The target is a head-tail adaptor protein from Robiginitomaculaceae, and the sequence shown may be only one domain of it. Proteins of this family help join the head of a tailed phage to its tail.

Target sequence: MIGRMRARVGLYSPETIADDLGGTITSWTFRHAIWAAIKPKAISETRENGRLSVTQTYLVVIRYTSRFPERARLVWNGRILRVVAASDPDTRGERLHLICEEESQ

The site is mostly the face of several β-strands. R8, V9, G10 and Y12 lie on one stretch, I25 to F30 on another, and R73, V75 and I80 nearby. The loop residue G78 and the chain's last residues, E103, S104 and Q105, complete it. The surface is therefore mixed: greasy and aromatic in places, with charges at R8, R73 and E103, and exposed strand backbone.

The binder was a nanobody, numbered here sequentially along its chain.

Starting binder: QVQLVESGGGSVQAGGSLRLSCVASGDTSIIKQVGWFRQAPGKEREGVAALIPRYNLLYYADSVKGRFTVSLDNAKNTVYLQMNSLKPEDTALYYCAASLGIYWDDDLEKSMKYWGQGTQVTVSA

Predicted starting complex, target first:
Amino acid sequence: MIGRMRARVGLYSPETIADDLGGTITSWTFRHAIWAAIKPKAISETRENGRLSVTQTYLVVIRYTSRFPERARLVWNGRILRVVAASDPDTRGERLHLICEEESQ
Amino acid sequence: QVQLVESGGGSVQAGGSLRLSCVASGDTSIIKQVGWFRQAPGKEREGVAALIPRYNLLYYADSVKGRFTVSLDNAKNTVYLQMNSLKPEDTALYYCAASLGIYWDDDLEKSMKYWGQGTQVTVSA
């Protein structure tokens, strides 16, 4: 059981703005803080182009909302977490479970 | 050590624009986050805007959203604050600050290790 939601995280979601050259620029704008329960889950190691890459995964549990952004980053405890999946695993509409990967800084 | 120097302050009429610059020098590679803060006379210093350059994460205080834009020129080690549609309540001493870590808005000021000396912005009615 995830304990009480005692962690505060900063929620960011993207905005895309056309530049003057016909391309686009994406920025991630802070929306608001959310309360969460956070647990580290797994450290994965992958090799891409001969380089070792290490990724820490976190389970982040928040109160259910149907309006959670389709793309999101969270800032917590000096870390940037990319949300890779969101689910309501027991379908009760009470909690939203976010699978997050820590991004390099 | 990192040094920050602000410039671009001045006097402007309400509705006008100013662009502040913050030039960073020294060991700038250790900087993870930069923020703009302001302090009006008799008030507590408050966060205005912040930038985490990795992934271009932006924070703006509610009072300046849509009017102010923070940006970075890596080639010049300079962070800008573009201030549009200025109001008399924006009158304050504006500070640039830098952190060696990544924090979101409530902990931003506490995380800032390096501070500039400030540049005055005065907005007349």
């Amino acid at each position: 059981m995830i304990g009480r939601m005692r962690a505060r995280v900063g929620l960011y979601s993207p905005e895309t703005i056309a530049d003057d050259l016909g391309g686009t620029i994406t920025s991630w704008t802070f929306r608001h803080a959310i309360w969460a329960a956070i647990k580290p889950k797994a450290i994965s190691e992958t090799r891409e182009n001969g380089r070792l890459s290490v990724t820490q995964t976190y389970l982040v549990v928040i109160r259910y909302t149907s309006r959670f952004p389709e793309r999101a980053r969270l800032v917590w405890n000096g870390r940037i977490l990319r949300v890779v999946a969101a689910s309501d695993p027991d379908t009760r509409g009470e909690r939203l479970h976010l699978i997050c990967e820590e991004e390099s800084q | 050590q990192v040094q920050l120097v602000e410039s671009g302050g001045g006097s402007v009429q309400a509705g006008g624009s100013l662009r502040l610059s913050c030039v960073a020098s020294g060991d700038t590679s250790i900087i993870k986050q930069v923020g703009w803060f302001r302090q009006a006379p008799g008030k507590e210093r408050e966060g205005v805007a912040a930038l985490i350059p990795r992934y271009n994460l932006l924070y703006y205080a509610d009072s300046v959203k849509g009017r102010f834009t923070v940006s970075l020129d890596n080639a010049k080690n300079t962070v800008y604050l573009q201030m549009n549609s200025l109001k008399p309540e924006d009158t304050a001493l504006y500070y640039c600050a830098a952190s060696l870590g990544i924090y979101w808005d409530d902990d931003l000021e506490k995380s800032m290790k390096y501070w500039g000396q400030g540049t005055q912005v005065t907005v007349s009615a």

Its CDR2 (R54 to Y59) ran along the strands, with N56 and L58 forming backbone hydrogen bonds to the target's W28 and F30. Its CDR3 added I102, W104, D105 and D106. All structures and effects described here were computed by a model, and none has been tested at the bench. Each candidate was compared with the parent, the best design so far.

## Candidate 1: Y55→H

Y55, in CDR2, packed against the target's R73, I80 and E103. The mutation exchanged its phenol ring for a smaller, more polar imidazole.

Were the binder to take on Y55→H, the predicted result would be an improvement in binding, and the candidate became the parent. H55 kept I80 and E103 and gained a hydrogen bond to the backbone of S104. That polar contact may have made up for the smaller ring.

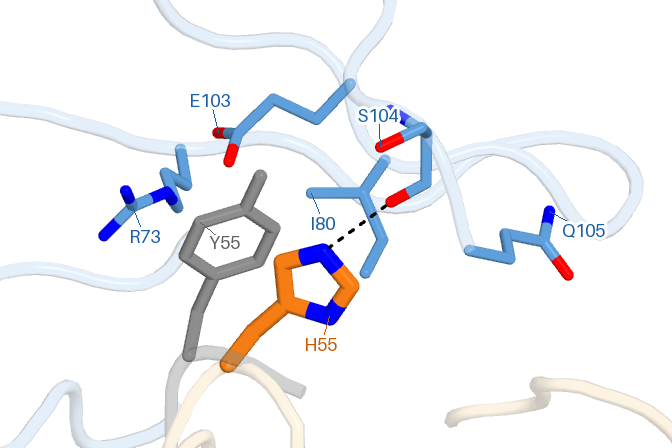
Y55→H near target residues R73, I80, E103, S104 and Q105, with the old side chain gray, the new one orange and the target blue. These views use one predicted model apiece and draw its polar contacts as dashes; the text follows the consensus of the predictions, so the two can differ.

## Candidate 2: L57→M with I102→V

L57, in CDR2, packed on the target's Y12 and W28. I102, in CDR3, packed on I80 and Q105. Both mutations kept the side chains hydrophobic.

Versus the parent, the pair was predicted to bind better, and it was carried forward. M57 kept its old contacts and added R73 and I80, while V102 added G78 and R79. Methionine's long, flexible chain plausibly suited this greasy patch, but the two mutations were not separated.

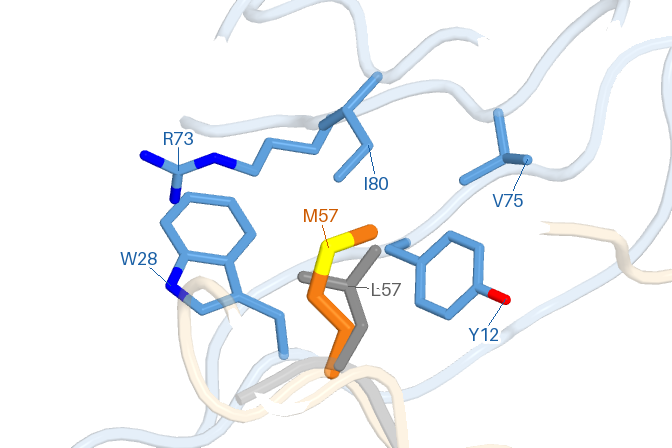
L57→M beside target residues Y12, W28, R73, V75 and I80.

## Candidate 3: R54→L

R54, in CDR2, hydrogen-bonded to the side chain and backbone of the target's S104 and packed on I80 and Q105. Leucine offered neither charge nor hydrogen bonds.

Introduced into this binder, R54→L was predicted to be a neutral change for binding, so the parent stayed. L54 made only faint contact with the same residues, while K32, in CDR1, gained a hydrogen bond to the backbone of Q105. That gain may have offset part of the loss.

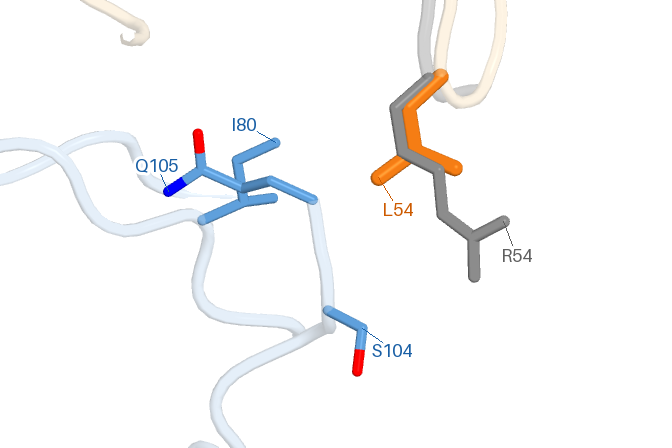
R54→L near target residues I80, S104 and Q105.

## Candidate 4: H55→R with L58→I

In the parent, H55 hydrogen-bonded to and packed on the target's R73 and E103. L58 packed on S27 and shared backbone hydrogen bonds with W28 and F30.

Were the binder to take on both mutations, the predicted result would be no real change in binding, and the parent was kept. R55 gained hydrogen bonds to S104 but sat close to R73, another positive charge; repulsion there may have cancelled the gain. I58 kept the backbone bonds but lost its packing on S27.

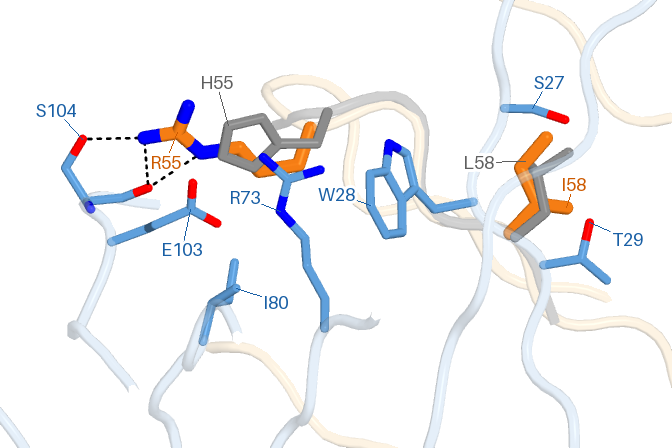
H55→R and L58→I near target residues S27, W28, T29, R73, I80, E103 and S104.

## Candidate 5: I52→V with L58→R

I52, in CDR2, grazed the target's Y12, V75 and I80. L58 held its place on S27 and the strand backbone. One mutation trimmed a hydrophobic side chain; the other introduced a long, charged one.

Versus the parent, the pair was predicted to bind about equally well, and the parent stood. V52 lost its slight contact, whereas R58 added a hydrogen bond to S27 and kept the backbone bonds. Those persistent backbone bonds may explain why position 58 accepted such a different side chain.

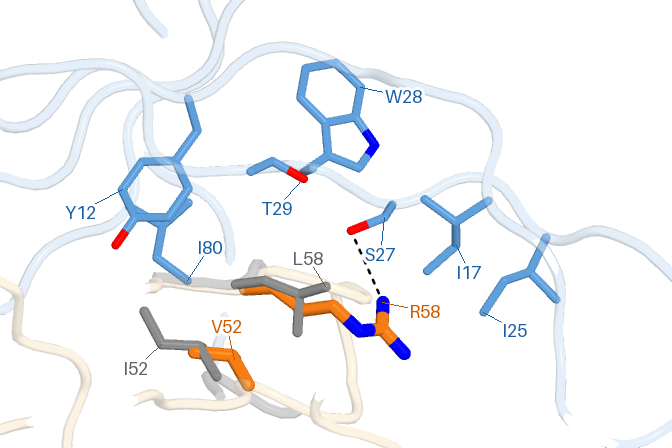
L58→R and I52→V near target residues Y12, I17, I25, S27, W28, T29 and I80.

## Candidate 6: Y103→L

Y103, in CDR3, lay at the edge of the interface, with only slight contact to the target's Y12 and V75. Leucine removed its aromatic ring and hydroxyl.

Introduced into this binder, Y103→L was predicted to be a neutral change for binding, and the parent remained in place. L103 had no steady contact with the target. Little had been there to lose, which probably accounts for the result.

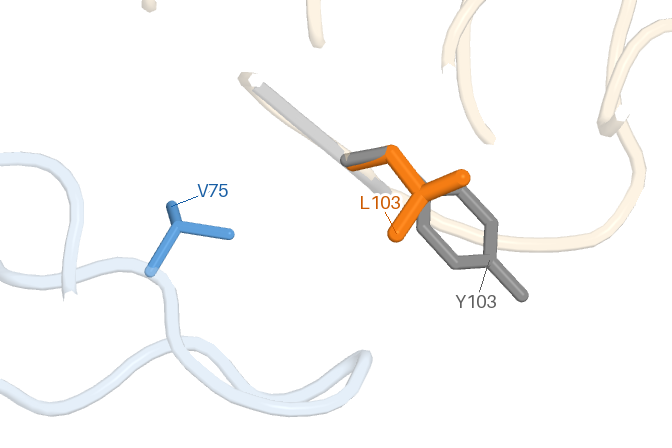
Y103→L beside target residue V75.

## Candidate 7: K32→Q with N56→D

K32 packed on the target's Q105. N56, in CDR2, packed on S27 and shared a backbone hydrogen bond with W28. Together the mutations removed a positive charge and added a negative one.

Were the binder to take on this pair, the predicted result would be a loss of binding, so the parent was retained. Yet Q32 still packed on Q105, and D56 kept its contacts while gaining a hydrogen bond to S27. The contacts at these two positions do not explain the drop, nor do they show which mutation caused it.

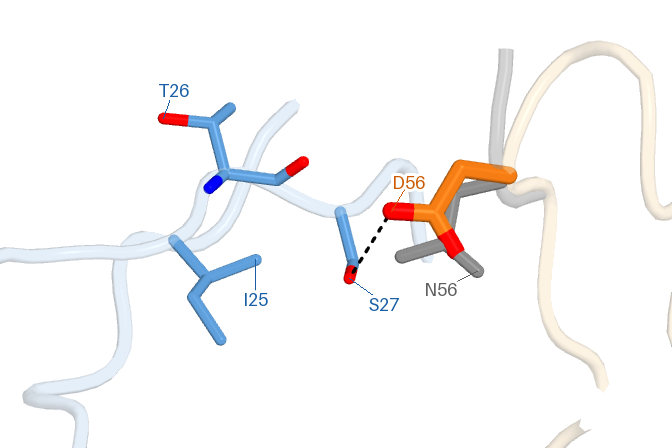
N56→D near target residues I25, T26 and S27.

## Candidate 8: R54→N with M57→T

R54 reached the target's I80, S104 and Q105, with hydrogen bonds to S104. M57 packed on Y12, W28, R73 and I80. Both replacements were shorter and polar.

Versus the parent, this pair was predicted to bind far worse, and it was dropped. The model could no longer place the binder with confidence, so no new contacts can be read. Losing M57's hydrophobic bulk is a plausible cause, given that R54→L alone had been neutral, but the pair leaves this open.

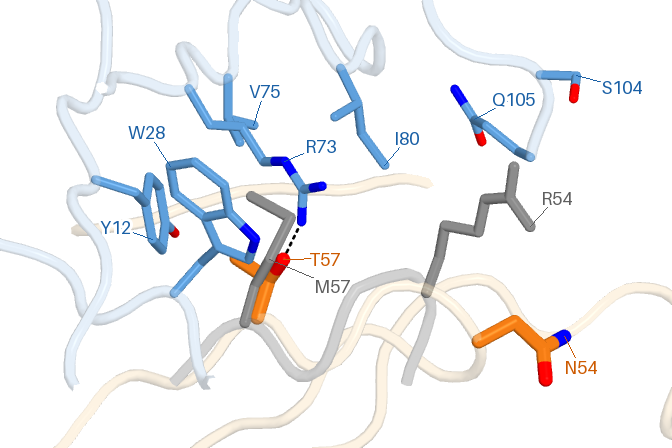
M57→T and R54→N near target residues Y12, W28, R73, V75, I80, S104 and Q105.

## Candidate 9: H55→Y with W104→D

H55 contacted the target's R73 and E103. W104, in CDR3, covered R8, V9, G10, F30, A33 and V75, and hydrogen-bonded to the backbone of V75. Aspartate would replace that broad aromatic side chain with a small, charged one.

Introduced into this binder, the pair was predicted to be a neutral change for binding, and the parent held. D104 kept packing only on F30 and V75 but hydrogen-bonded to Y12, while the neighboring D105 formed a salt bridge with R8. These polar gains, or the contacts of Y55, may have balanced the lost packing.

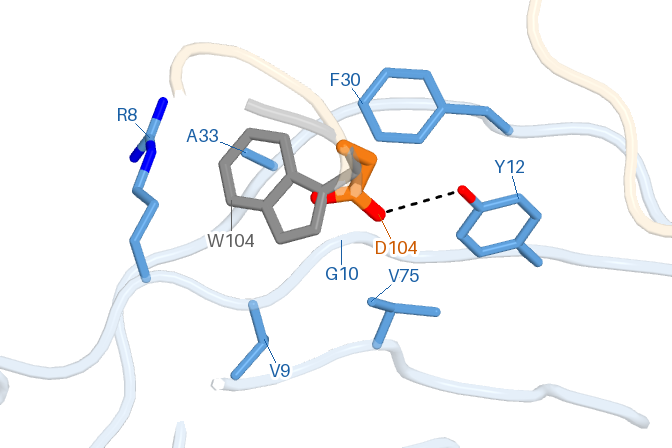
W104→D near target residues R8, V9, G10, Y12, F30, A33 and V75.

## Candidate 10: H55→Y with Y59→M

H55 again started from its contacts with the target's R73 and E103. Y59, at the end of CDR2, packed on F30. This pair restored the original tyrosine at 55 and put a flexible hydrophobic chain at 59.

Were the binder to take on both mutations, the predicted result would be an improvement in binding, and this candidate became the parent. Y55 packed on R73, I80, E103 and S104 and hydrogen-bonded to the S104 backbone; M59 still packed on F30. The larger ring's wider contact may have helped, though the credit cannot be divided. Histidine had been favored here earlier, before positions 57 and 102 changed, so the preference may depend on its surroundings.

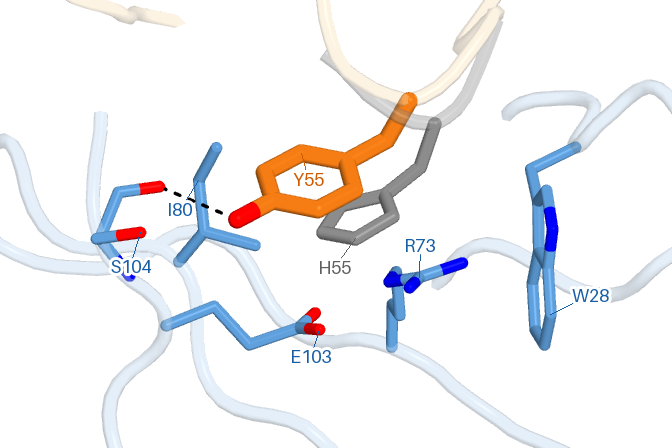
H55→Y near target residues W28, R73, I80, E103 and S104.

## Candidate 11: M57→S

M57 packed on the target's Y12, W28, R73 and I80. Serine, small and polar, was tested there alone.

Versus the parent, M57→S was predicted to bind far worse, and the parent stayed. Again the model gave no trustworthy placement. With no second mutation to blame, the likely reason is the loss of hydrophobic bulk at 57.

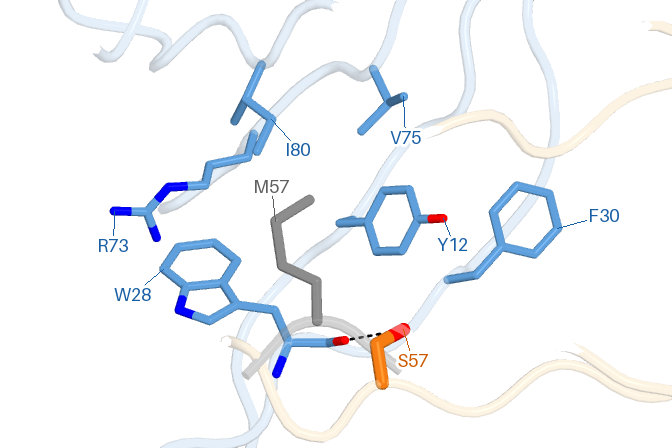
M57→S near target residues Y12, W28, F30, R73, V75 and I80.

## Candidate 12: I52→L with V102→L

I52 lightly touched the target's Y12, V75 and I80. V102 packed on G78, I80 and Q105. Both mutations stayed hydrophobic, and the second enlarged its side chain.

Introduced into this binder, the pair was predicted to be a severe setback for binding, and the parent was kept. L52 grazed only I80, and L102 held the same three residues as V102. Contacts from K32, R54 and Y55 to the target's last residues were lost, perhaps because the altered side chains fitted less well.

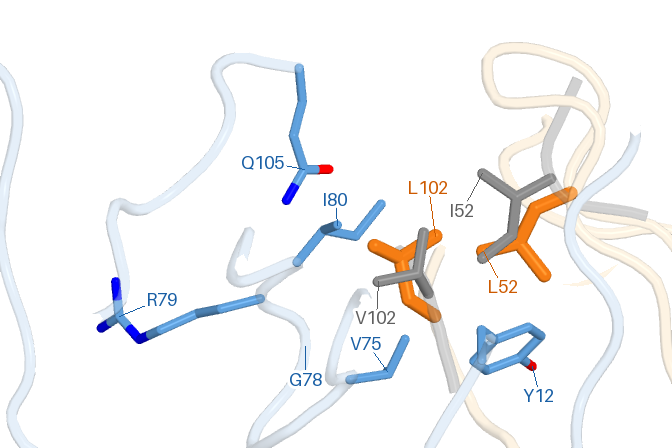
V102→L and I52→L near target residues Y12, V75, G78, R79, I80 and Q105.

## Candidate 13: I52→F with L58→I

I52 made its usual light contacts, and L58 packed on the target's S27 beside its backbone bonds to W28 and F30. Phenylalanine brought a bulky ring to 52.

Were the binder to take on this pair, the predicted result would be a loss of binding, and the parent stood. F52 packed on I80 and Q105, while I58 kept only the backbone bonds. More contact at 52 did not help; the ring's size may have disturbed its neighbors, since R54 and Y55 each lost a contact with S104.

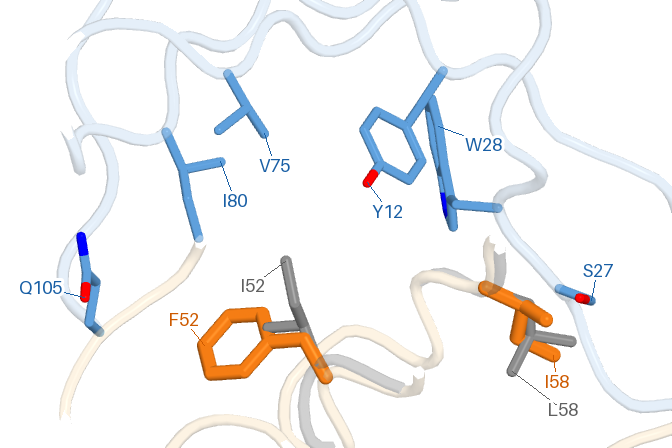
L58→I and I52→F near target residues Y12, S27, W28, V75, I80 and Q105.

## Candidate 14: M57→F with V102→N

M57 packed on the target's Y12, W28, R73 and I80, and V102 on G78, I80 and Q105. One mutation brought a rigid aromatic ring, the other a polar amide.

Versus the parent, the pair was predicted to bind far worse, and it was not carried forward. No reliable placement emerged, so there are no contacts to interpret. The polar amide at a hydrophobic contact may have been costly, but the ring at 57 could equally be responsible.

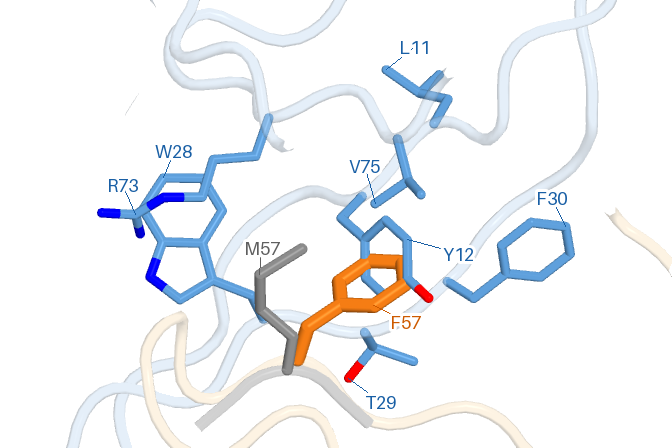
M57→F, laid onto the earlier design's pose, near target residues L11, Y12, W28, T29, F30, R73 and V75.

## Candidate 15: R54→Q with L58→F

R54 hydrogen-bonded to the target's S104 and packed on S104 and Q105. L58 packed on S27 and paired with the strand backbone. Glutamine removed a charge; phenylalanine added a ring.

Introduced into this binder, the pair was predicted to be a neutral change for binding, so the parent remained. Q54 kept a hydrogen bond to the S104 backbone, and F58 kept all of L58's contacts. That continuity probably explains the small effect.

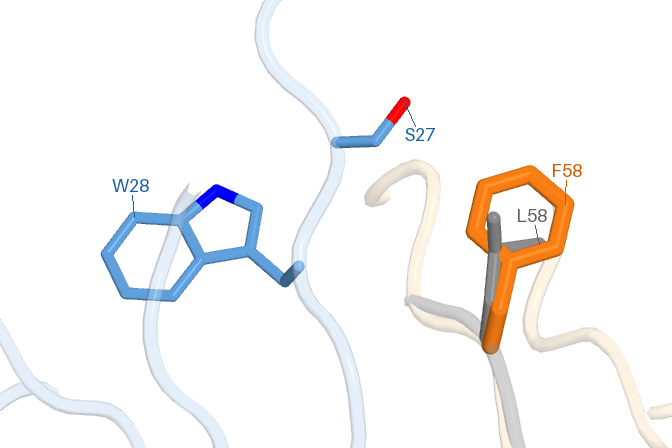
L58→F near target residues S27 and W28.

## Candidate 16: I52→L

I52 touched the target's Y12, V75 and I80 only lightly. Leucine, with the same number of carbons but a different branching, was tested alone.

Were the binder to take on I52→L, the predicted result would be a loss of binding, and the parent was retained. L52 lost its touch on I80, and Y55 no longer packed on S104. The change in shape may have been enough to disturb this spot, though the contact differences are small.

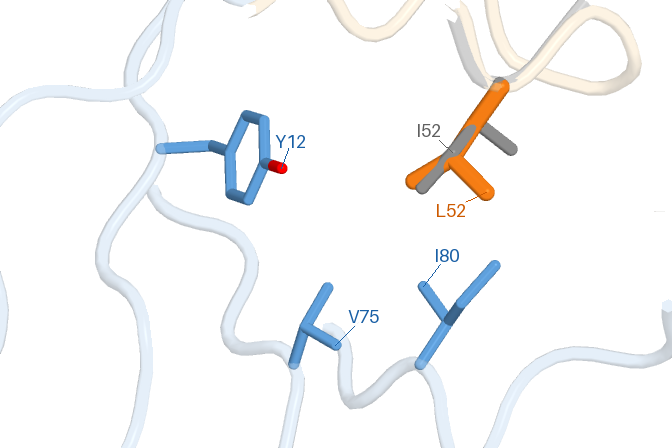
I52→L near target residues Y12, V75 and I80.

## The best design and what the target wants

Candidate 10 was the best overall, and was predicted to bind far better than the starting nanobody. It differed from the start by L57→M, Y59→M and I102→V, with Y55 back in its original form.

Final binder: QVQLVESGGGSVQAGGSLRLSCVASGDTSIIKQVGWFRQAPGKEREGVAALIPRYNMLMYADSVKGRFTVSLDNAKNTVYLQMNSLKPEDTALYYCAASLGVYWDDDLEKSMKYWGQGTQVTVSA

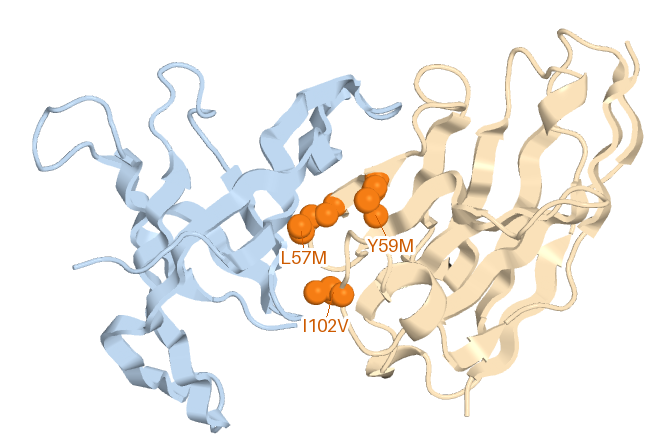
The whole final complex, with the target pale blue, the binder pale orange and the side chains that differ from the start as orange spheres.

The predictions favor a CDR2 that runs along the target's strand, with the backbone at 56 and 58 bonded to W28 and F30. Position 58 then tolerated varied side chains, though always alongside another mutation. Position 57 called most clearly for a hydrophobic chain that fills the space around Y12, W28, R73 and I80: methionine served well, serine failed by itself, and threonine and phenylalanine failed in company.

Position 55 favored a ring with some polarity, beside R73, E103 and S104; whether tyrosine or histidine is better seemed to depend on context. At 59, methionine over F30 came with an improvement that it shared with Y55. Position 102 favored compact, hydrophobic valine. Leucine there looked costly, since adding it to I52→L deepened the predicted loss, and asparagine appeared only in a failed pair. Isoleucine at 52 was best left alone or, at most, trimmed to valine.

Contact alone was a poor guide. R54 could become leucine with little predicted cost despite its hydrogen bonds, and W104→D was neutral alongside H55→Y, so W104's broad packing is not proven essential. The predictions advise against small polar residues at 57, extra bulk at 52, and changing K32 and N56 together.